# Fitting a helical minibinder to an Rrf2 family regulator

The site on this Rrf2 family transcriptional regulator from Alistipes is a long, mostly helical surface where leucine, isoleucine, methionine and phenylalanine lie among charged side chains. A binder has to cover the oily patches without stranding the neighboring charges away from water or a partner.

Target sequence: MLSKKTRYAILALASLAREFGNGPVPISRIAGDEHIPQRFLEGILLELKNGGVLGSVRGKAGGYYLSRDPGEVTLCDVVTRFEGTAGMLACASGRTGCSCEFSKEESLCKIRASFADIHRKMTEMLSGVTLRDLV

Starting binder, 64 residues: SSEEKLIAFFKKMLDFPLNELRKLKDAGFDKKELRAEAVKHFTAKLTFVPEEEIERSIDDVLNE

Backbone model:
Amino acid sequence: MLSKKTRYAILALASLAREFGNGPVPISRIAGDEHIPQRFLEGILLELKNGGVLGSVRGKAGGYYLSRDPGEVTLCDVVTRFEGTAGMLACASGRTGCSCEFSKEESLCKIRASFADIHRKMTEMLSGVTLRDLV
Amino acid sequence: SSEEKLIAFFKKMLDFPLNELRKLKDAGFDKKELRAEAVKHFTAKLTFVPEEEIERSIDDVLNE
Repeated sequence: MLSKKTRYAILALASLAREFGNGPVPISRIAGDEHIPQRFLEGILLELKNGGVLGSVRGKAGGYYLSRDPGEVTLCDVVTRFEGTAGMLACASGRTGCSCEFSKEESLCKIRASFADIHRKMTEMLSGVTLRDLV
Repeated sequence: SSEEKLIAFFKKMLDFPLNELRKLKDAGFDKKELRAEAVKHFTAKLTFVPEEEIERSIDDVLNE
């Protein structure tokens, strides 16, 4: 289950991807189209703008727009921004996090290697889907 | 819709590690060791899923 913030961020980005190249989109239209509370959406869009994914235009005819091609923005980019980087803790330890040195059982080393592989494949899945794939 | 595509994708993101865990269980690896490693790795990667839901899903697989 995705956090509400991350889900809304991805849906808002998909809405902007549909309008890529067609000028800024007013916040109220994004909120209406995606059924996102506008006050909550305002914070999400500001974060995405500060992260370099969105630009904005001030004024009555203003709004937000994607500053990058939808095919260049992956779900990994969005999820890591709002959820943080979910790394494999065992591989973060340069000393022995993934090592069999602490275990005398070959079975546990094989289990840990299998989970390292699972983690890598999940990262590949997130990196393989773009905003273009969602529209 | 974009929402339907997103839901389908994240369902795959939850199902994949659980199916891999089932393969390890069926291969005869120790369930206690599998549980300890699965909880550690899945909760670290799936930060957008409540930890209790991850643990329940792991236990469901291991007790099948």

Every structure and every effect on binding here comes from a prediction model's assessment of the interface, not from measurement. Each candidate is compared with the parent, the best design so far. Swapped residues belong to the binder, and the partners they touch belong to the target.

## Candidate 1

Leu6Ile, Phe9Trp and Leu14Glu alter helix 1. Leu6 touches target Ile10 and Leu11, Phe9 sits among Leu75, Met125, Leu126 and Val129, and Leu14 grazes Met1. The candidate ranks worse. Ile6 adds Leu134 and Glu14 meets Met1, but Trp9 loses Met125. The larger indole may fit this hydrophobic pocket poorly.

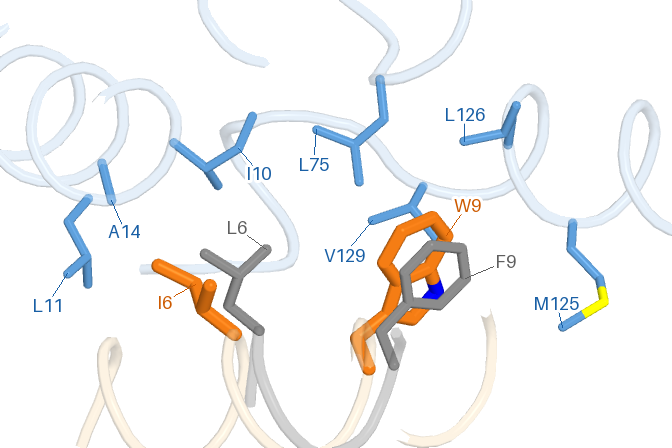
Phe9Trp and Leu6Ile near target Ile10, Leu75 and Met125, with old side chains gray, new ones orange and target residues blue. Here and below, any dashes link polar atoms that lie close in one sampled model; the text goes by what most predictions agree on, which may be fewer bonds.

## Candidate 2

Glu3Asp and Glu37Phe replace the salt-bridge partners of target Arg7 and Arg112, while Phe48Arg replaces a loop ring touching Leu2 and Glu83. Predicted affinity falls sharply. In a shifted pose, Arg48 pairs with target Glu34, Asp3 only grazes Arg18, and Phe37 packs without pairing. Losing both original bridges plausibly outweighs gaining one.

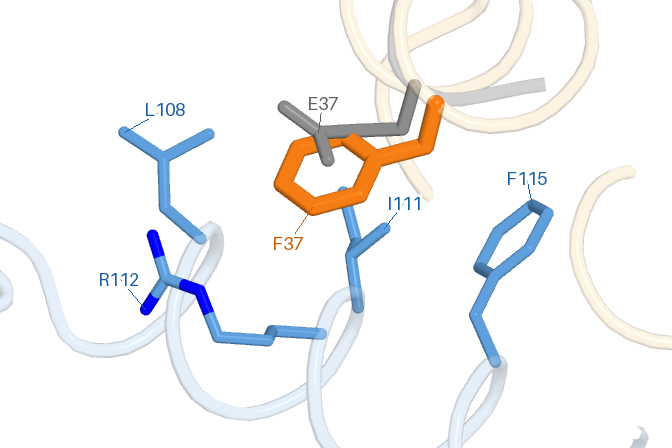
Glu37Phe beside target Ile111, Arg112 and Phe115, with the old binder overlaid on the new pose.

## Candidate 3

Glu3Ala, Phe10Glu and Pro17Ala change helix 1, where Glu3 pairs with target Arg7, Phe10 touches Leu2 and Leu126, and Pro17 touches Met122. The ranking hardly moves, and the parent stays. Ala17 keeps Met122, while Ala3 and Glu10 contribute little contact. New contacts from binder Thr43 and Thr47 to the target's N-terminus may compensate.

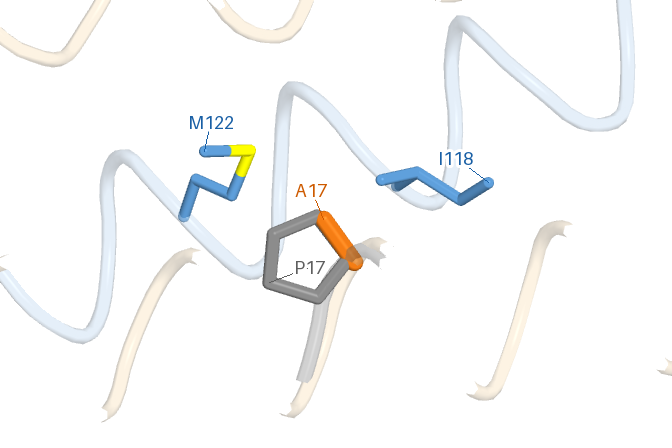
Pro17Ala near target Ile118 and Met122, with the old binder overlaid on the new pose.

## Candidate 4

The swaps are Phe16Trp, Phe29Ile and Ala38Leu. Phe16 spans target Ile118, Lys121, Met122 and Met125, loop residue Phe29 covers Lys110 and Ile111, and Ala38 faces Phe115. The calculation disfavors the set. The pose shifts, Trp16 loses both methionines, and Ile29 loses Lys110. Leu38 still meets Phe115, though its bulk may displace helix 2.

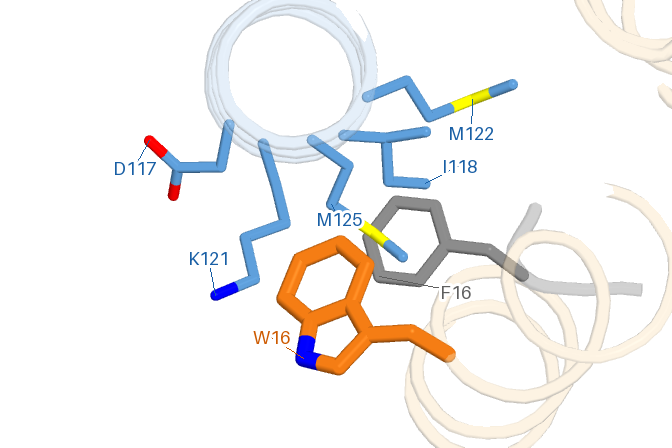
Phe16Trp among target Ile118, Lys121, Met122 and Met125.

## Candidate 5

Phe10His, Glu37Met and Ala44Lys replace a ring on target Leu2 and Leu126, the partner of Arg112, and a methyl skimming Ala86 and Gly87. Predicted affinity falls. His10 keeps only Leu2, Lys44 stays peripheral, and Met37 preserves the packing but not the salt bridge. Either the lost charge pair or thinner hydrophobic cover could be responsible.

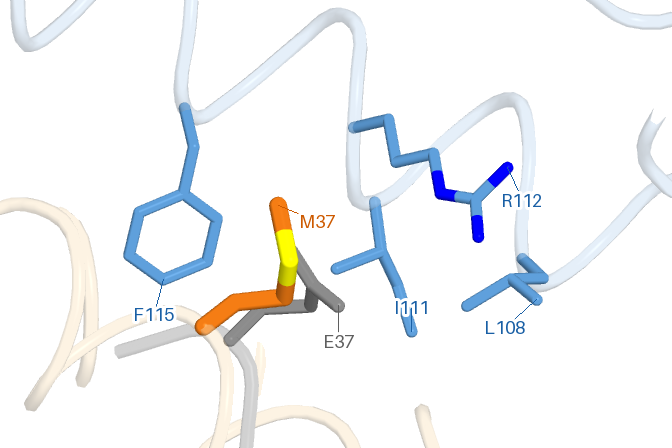
Glu37Met beside target Ile111, Arg112 and Phe115.

## Candidate 6

Ser2Met, Phe10Met and Ala38Met come together. Ser2 hydrogen-bonds to target Arg18 and the Leu134 backbone, Phe10 touches Leu2 and Leu126, and Ala38 touches Phe115. This candidate ranks far worse. Met2 trades its hydrogen bonds for packing on Leu11, Ala14 and Leu134, Met10 keeps only Leu126, and binder Lys5 releases the target's C-terminus. Met38 remains against Phe115, where crowding may add to the cost.

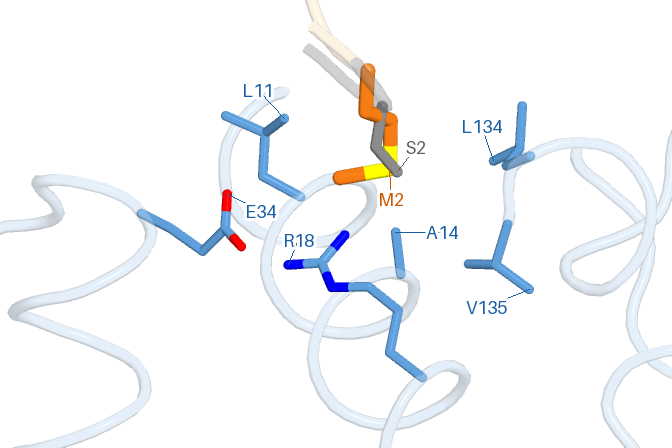
Ser2Met near target Leu11, Ala14, Arg18 and Leu134.

## Candidate 7

Ser2Tyr, Phe10Trp and Val49Met enlarge the serine bonded to target Arg18 and Leu134, the ring on Leu2 and Leu126, and a loop residue grazing Met1. The combination is disfavored by the calculation. Tyr2 keeps the Arg18 bond but loses the backbone one, and Trp10 moves onto Leu75. Binder Phe9 loses Leu75 and Leu126, suggesting that the indole intrudes on its neighbor.

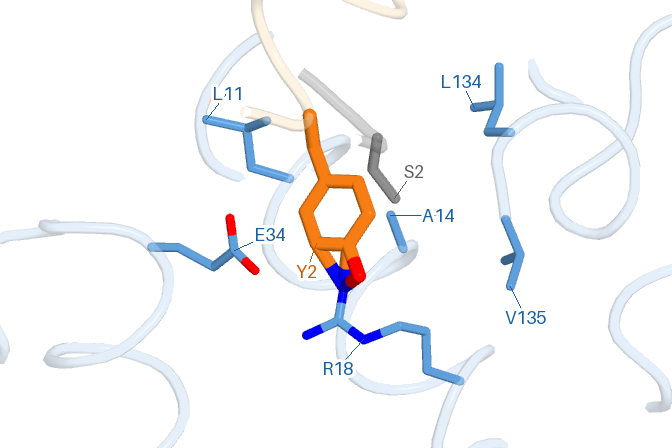
Ser2Tyr near target Arg18, Glu34 and Leu134.

## Candidate 8

Ser2Met returns with Leu34Ile and His41Met. Ser2 bonds to target Arg18 and Leu134; on helix 2, Leu34 touches Ile111 and His41 touches Met88 and Phe115. Predicted affinity is essentially unchanged, so the parent stays. Met2 again packs without hydrogen bonds and Ile34 loosens, but Met41 reaches Leu89, Phe115, Ile118 and His119, perhaps offsetting those losses.

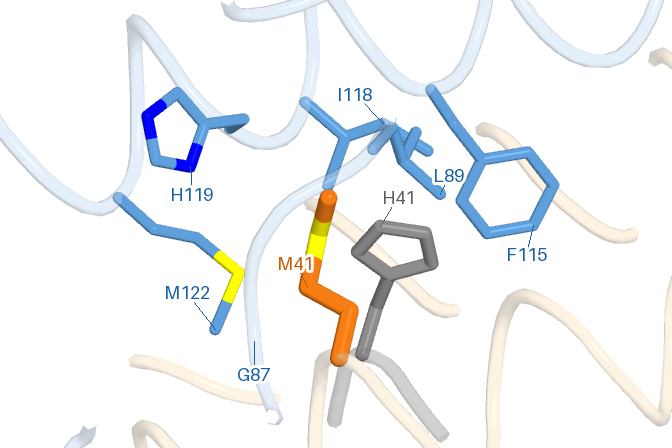
His41Met near target Leu89, Phe115, Ile118 and His119, with the old binder overlaid on the new pose.

## Candidate 9

Ser2Gln, Leu14Val and Glu37Gln alter the bonds to target Arg18 and Leu134, a faint Met1 contact, and the Arg112 bridge. The result ranks worse. Gln2 holds only Arg18, Val14 has no stable partner, and Gln37 loses Arg112. Glutamine is about the size of glutamate, which points to charge as one possible cause.

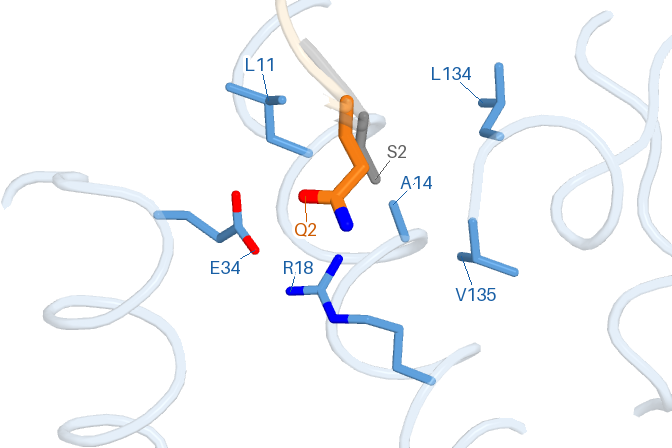
Ser2Gln near target Arg18, Leu134 and Val135.

## Candidate 10

Next come Leu21Tyr, Phe29Ile and Glu37Asp. Leu21 grazes target Phe115, Phe29 covers Lys110 and Ile111, and Glu37 pairs with Arg112 while lying across Ile111 and Phe115. The calculation strongly disfavors them. The pose shifts, with Tyr21 on Ile111 and Phe115 and Ile29 on Ser107. Asp37 keeps the bridge but now packs against Leu108, so charge alone seems insufficient when the surrounding fit changes.

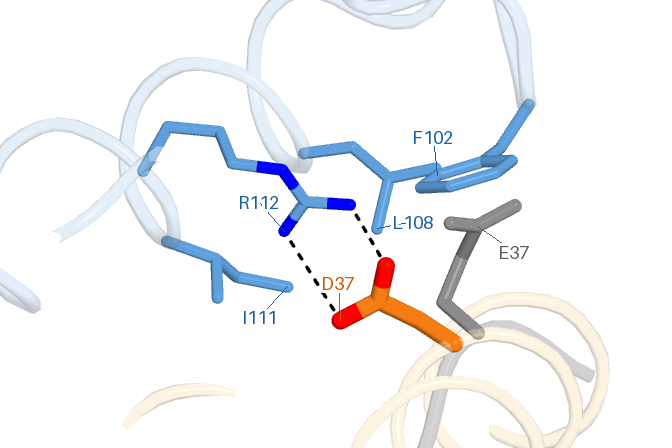
Glu37Asp near target Leu108, Ile111 and Arg112, with the old binder overlaid on the new pose.

## Candidate 11

Phe9Gln, Glu20Asp and Pro50Ile change the ring in the target's Leu75 pocket, a contact with Ile118, and a loop residue skimming Met1. Predicted affinity drops steeply. The binder cannot be placed reliably, so no new contacts can be read. A polar amide in that oily pocket is a likely liability.

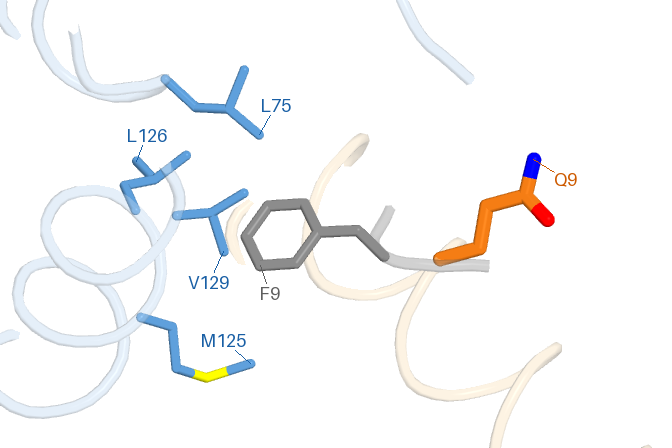
Phe9Gln among target Leu75, Met125, Leu126 and Val129, with the variant overlaid on the parent's pose.

## Candidate 12

His41Leu, Thr47Phe and Phe48Lys alter helix 2 and the following loop. His41 touches target Met88 and Phe115, Thr47 grazes Glu83, and Phe48 touches Leu2 and Glu83. The candidate ranks better and becomes the parent. Leu41 covers Phe115, His119 and Met122, and Phe47 reaches Met1 and Met122. Lys48 pairs with Glu83 and makes a backbone hydrogen bond to Met1. Added nonpolar burial and the new charge pair may both help.

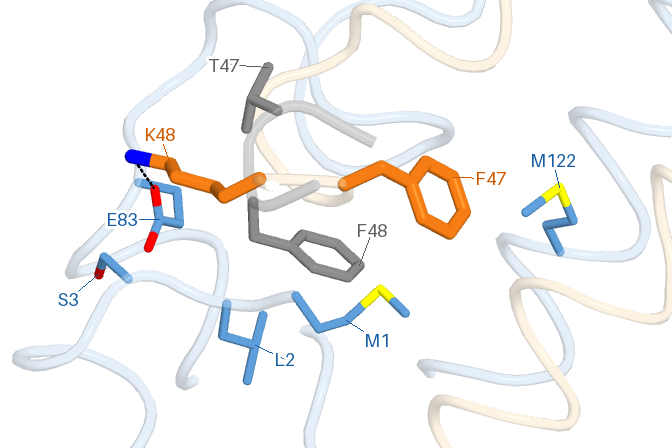
Phe48Lys and Thr47Phe near target Met1, Glu83 and Met122, with the old binder overlaid on the new pose.

## Candidate 13

Phe9Val, Glu37Tyr and Leu41Ala replace the ring in the target's Leu75 pocket, the Arg112 partner, and the leucine across Phe115, His119 and Met122. They rank far worse than the new parent. Val9 reaches only Val129, Ala41 only Phe115, and Tyr37 packs without a salt bridge. Underfilled hydrophobic sites probably compound the lost pairing.

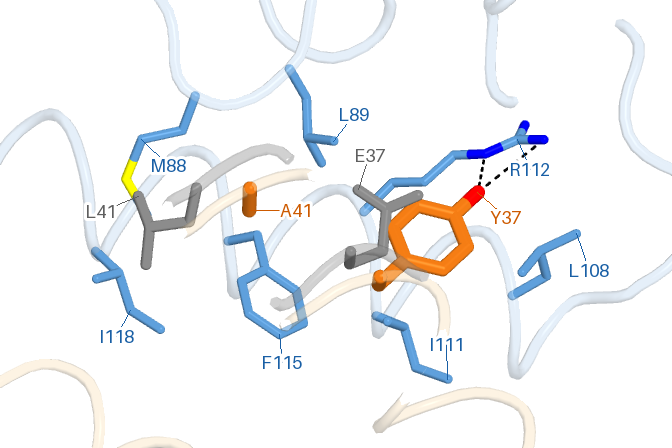
Glu37Tyr and Leu41Ala near target Arg112, Phe115 and Ile118.

## Candidate 14

The swaps are Glu3Arg, Pro17Gly and Lys48Phe. In this parent, Glu3 rests on target Leu11, Pro17 touches Met122, and Lys48 pairs with Glu83. Predicted affinity rises, and all three carry forward. The pose shifts: Arg3 forms a salt bridge with target Glu34 and bonds to its backbone, Phe48 lies on Arg7, Ile10 and Leu11, and Gly17 scarcely reaches Met122. The new pairing and aromatic packing plausibly outweigh the lost bridge.

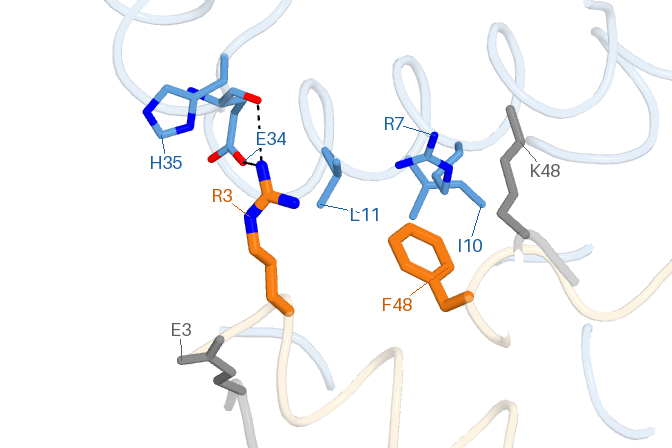
Lys48Phe and Glu3Arg near target Arg7, Ile10, Leu11 and Glu34, with the old binder overlaid on the new pose.

## Candidate 15

Ala38Ile, Leu41Asn and Lys45Ser run along helix 2. Ala38 faces target Phe115, Leu41 now covers Ile118, His119 and Met122, and Lys45 hydrogen-bonds to His119. The calculation disfavors this candidate. Ile38 keeps Phe115, but Asn41 touches only Met88 and Ser45 has no lasting contact. Uncovering the patch around His119 is the likely cost.

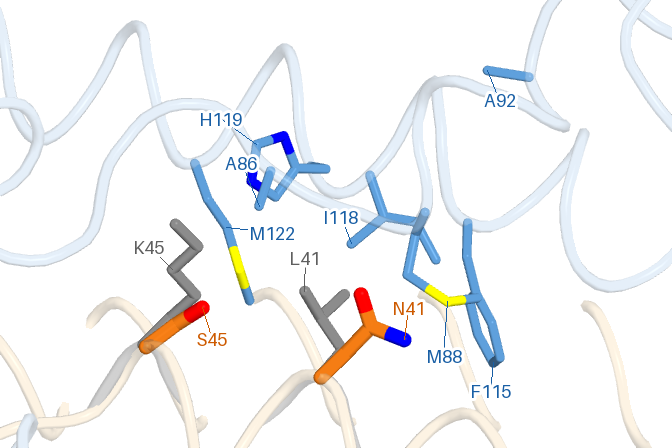
Leu41Asn and Lys45Ser near target Met88, Ile118, His119 and Met122.

## Candidate 16

Phe29Met, Glu37Arg and Leu41Val change the ring on target Ser107, Lys110 and Ile111, the Arg112 partner, and the leucine over Ile118, His119 and Met122. The candidate ranks about level with the parent, which stays. Met29 keeps only Ile111, Val41 touches Phe115 and His119, and Arg37 packs beside the like-charged Arg112. These contacts do not explain the tolerance.

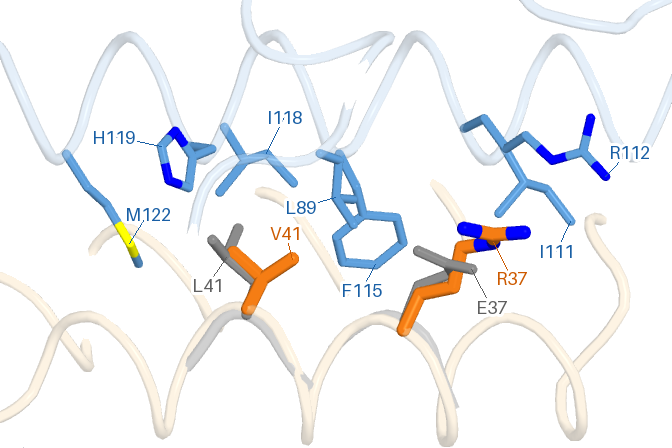
Glu37Arg and Leu41Val near target Arg112, Phe115 and His119.

## Candidate 17

Lys12Leu, Lys45Leu and Phe47Tyr replace a lysine grazing target Met125, the His119 partner, and a ring now on Ser3, Thr6, Val79 and Glu83. Predicted affinity holds steady, and the parent is kept. Leu12 stays marginal, Leu45 moves to Met122, and Tyr47 retains all but Glu83. New packing may balance the lost hydrogen bond.

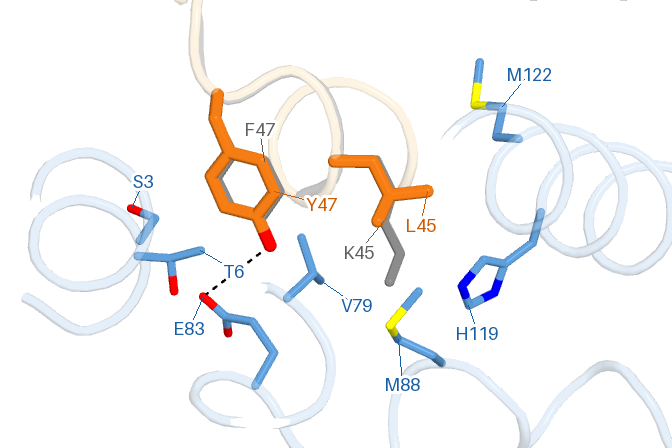
Phe47Tyr and Lys45Leu near target Thr6, Val79, His119 and Met122.

## What this target wants

Candidate 14 is the best design and ranks far better than the start. Its net swaps are Glu3Arg, Pro17Gly, His41Leu and Thr47Phe, with position 48 restored to phenylalanine.

Final sequence: SSREKLIAFFKKMLDFGLNELRKLKDAGFDKKELRAEAVKLFTAKLFFVPEEEIERSIDDVLNE

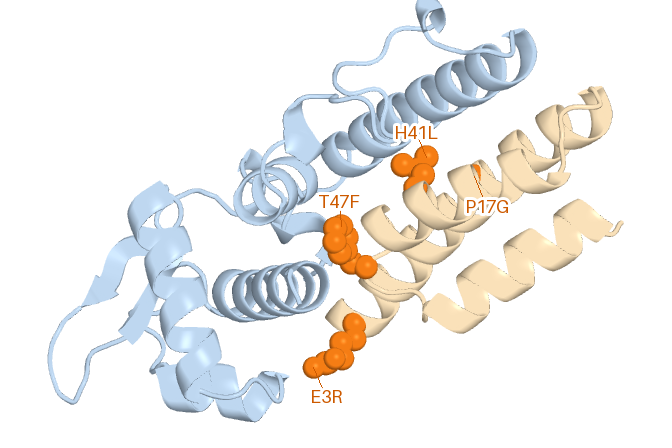
The final complex, with the target pale blue, the binder pale orange and side chains that differ from the start as orange spheres.

Because no swap is tested alone, preferences at single positions are inferences. The predictions favor a hydrophobic face on binder helix 1, with Phe9 in the pocket of target Leu75, Met125, Leu126 and Val129, supported by binder Leu6, Met13 and Phe16. They also favor a medium-sized nonpolar residue at binder position 41, a small one at 38 opposite target Phe115, and loop aromatics at 47 and 48 against the target's first helix.

At the edges, the favored design pairs binder Ser2 with target Arg18 and Leu134, binder Arg3 with target Glu34, and binder Glu37 with target Arg112. Most candidates replacing Ser2 or Glu37 rank worse, although one tie at each position suggests that neither is indispensable. The predictions argue against resizing Phe9 or making it polar, placing tryptophan at 10 or 16 or isoleucine at 29, adding bulk at 38, and replacing Leu41 with alanine or asparagine.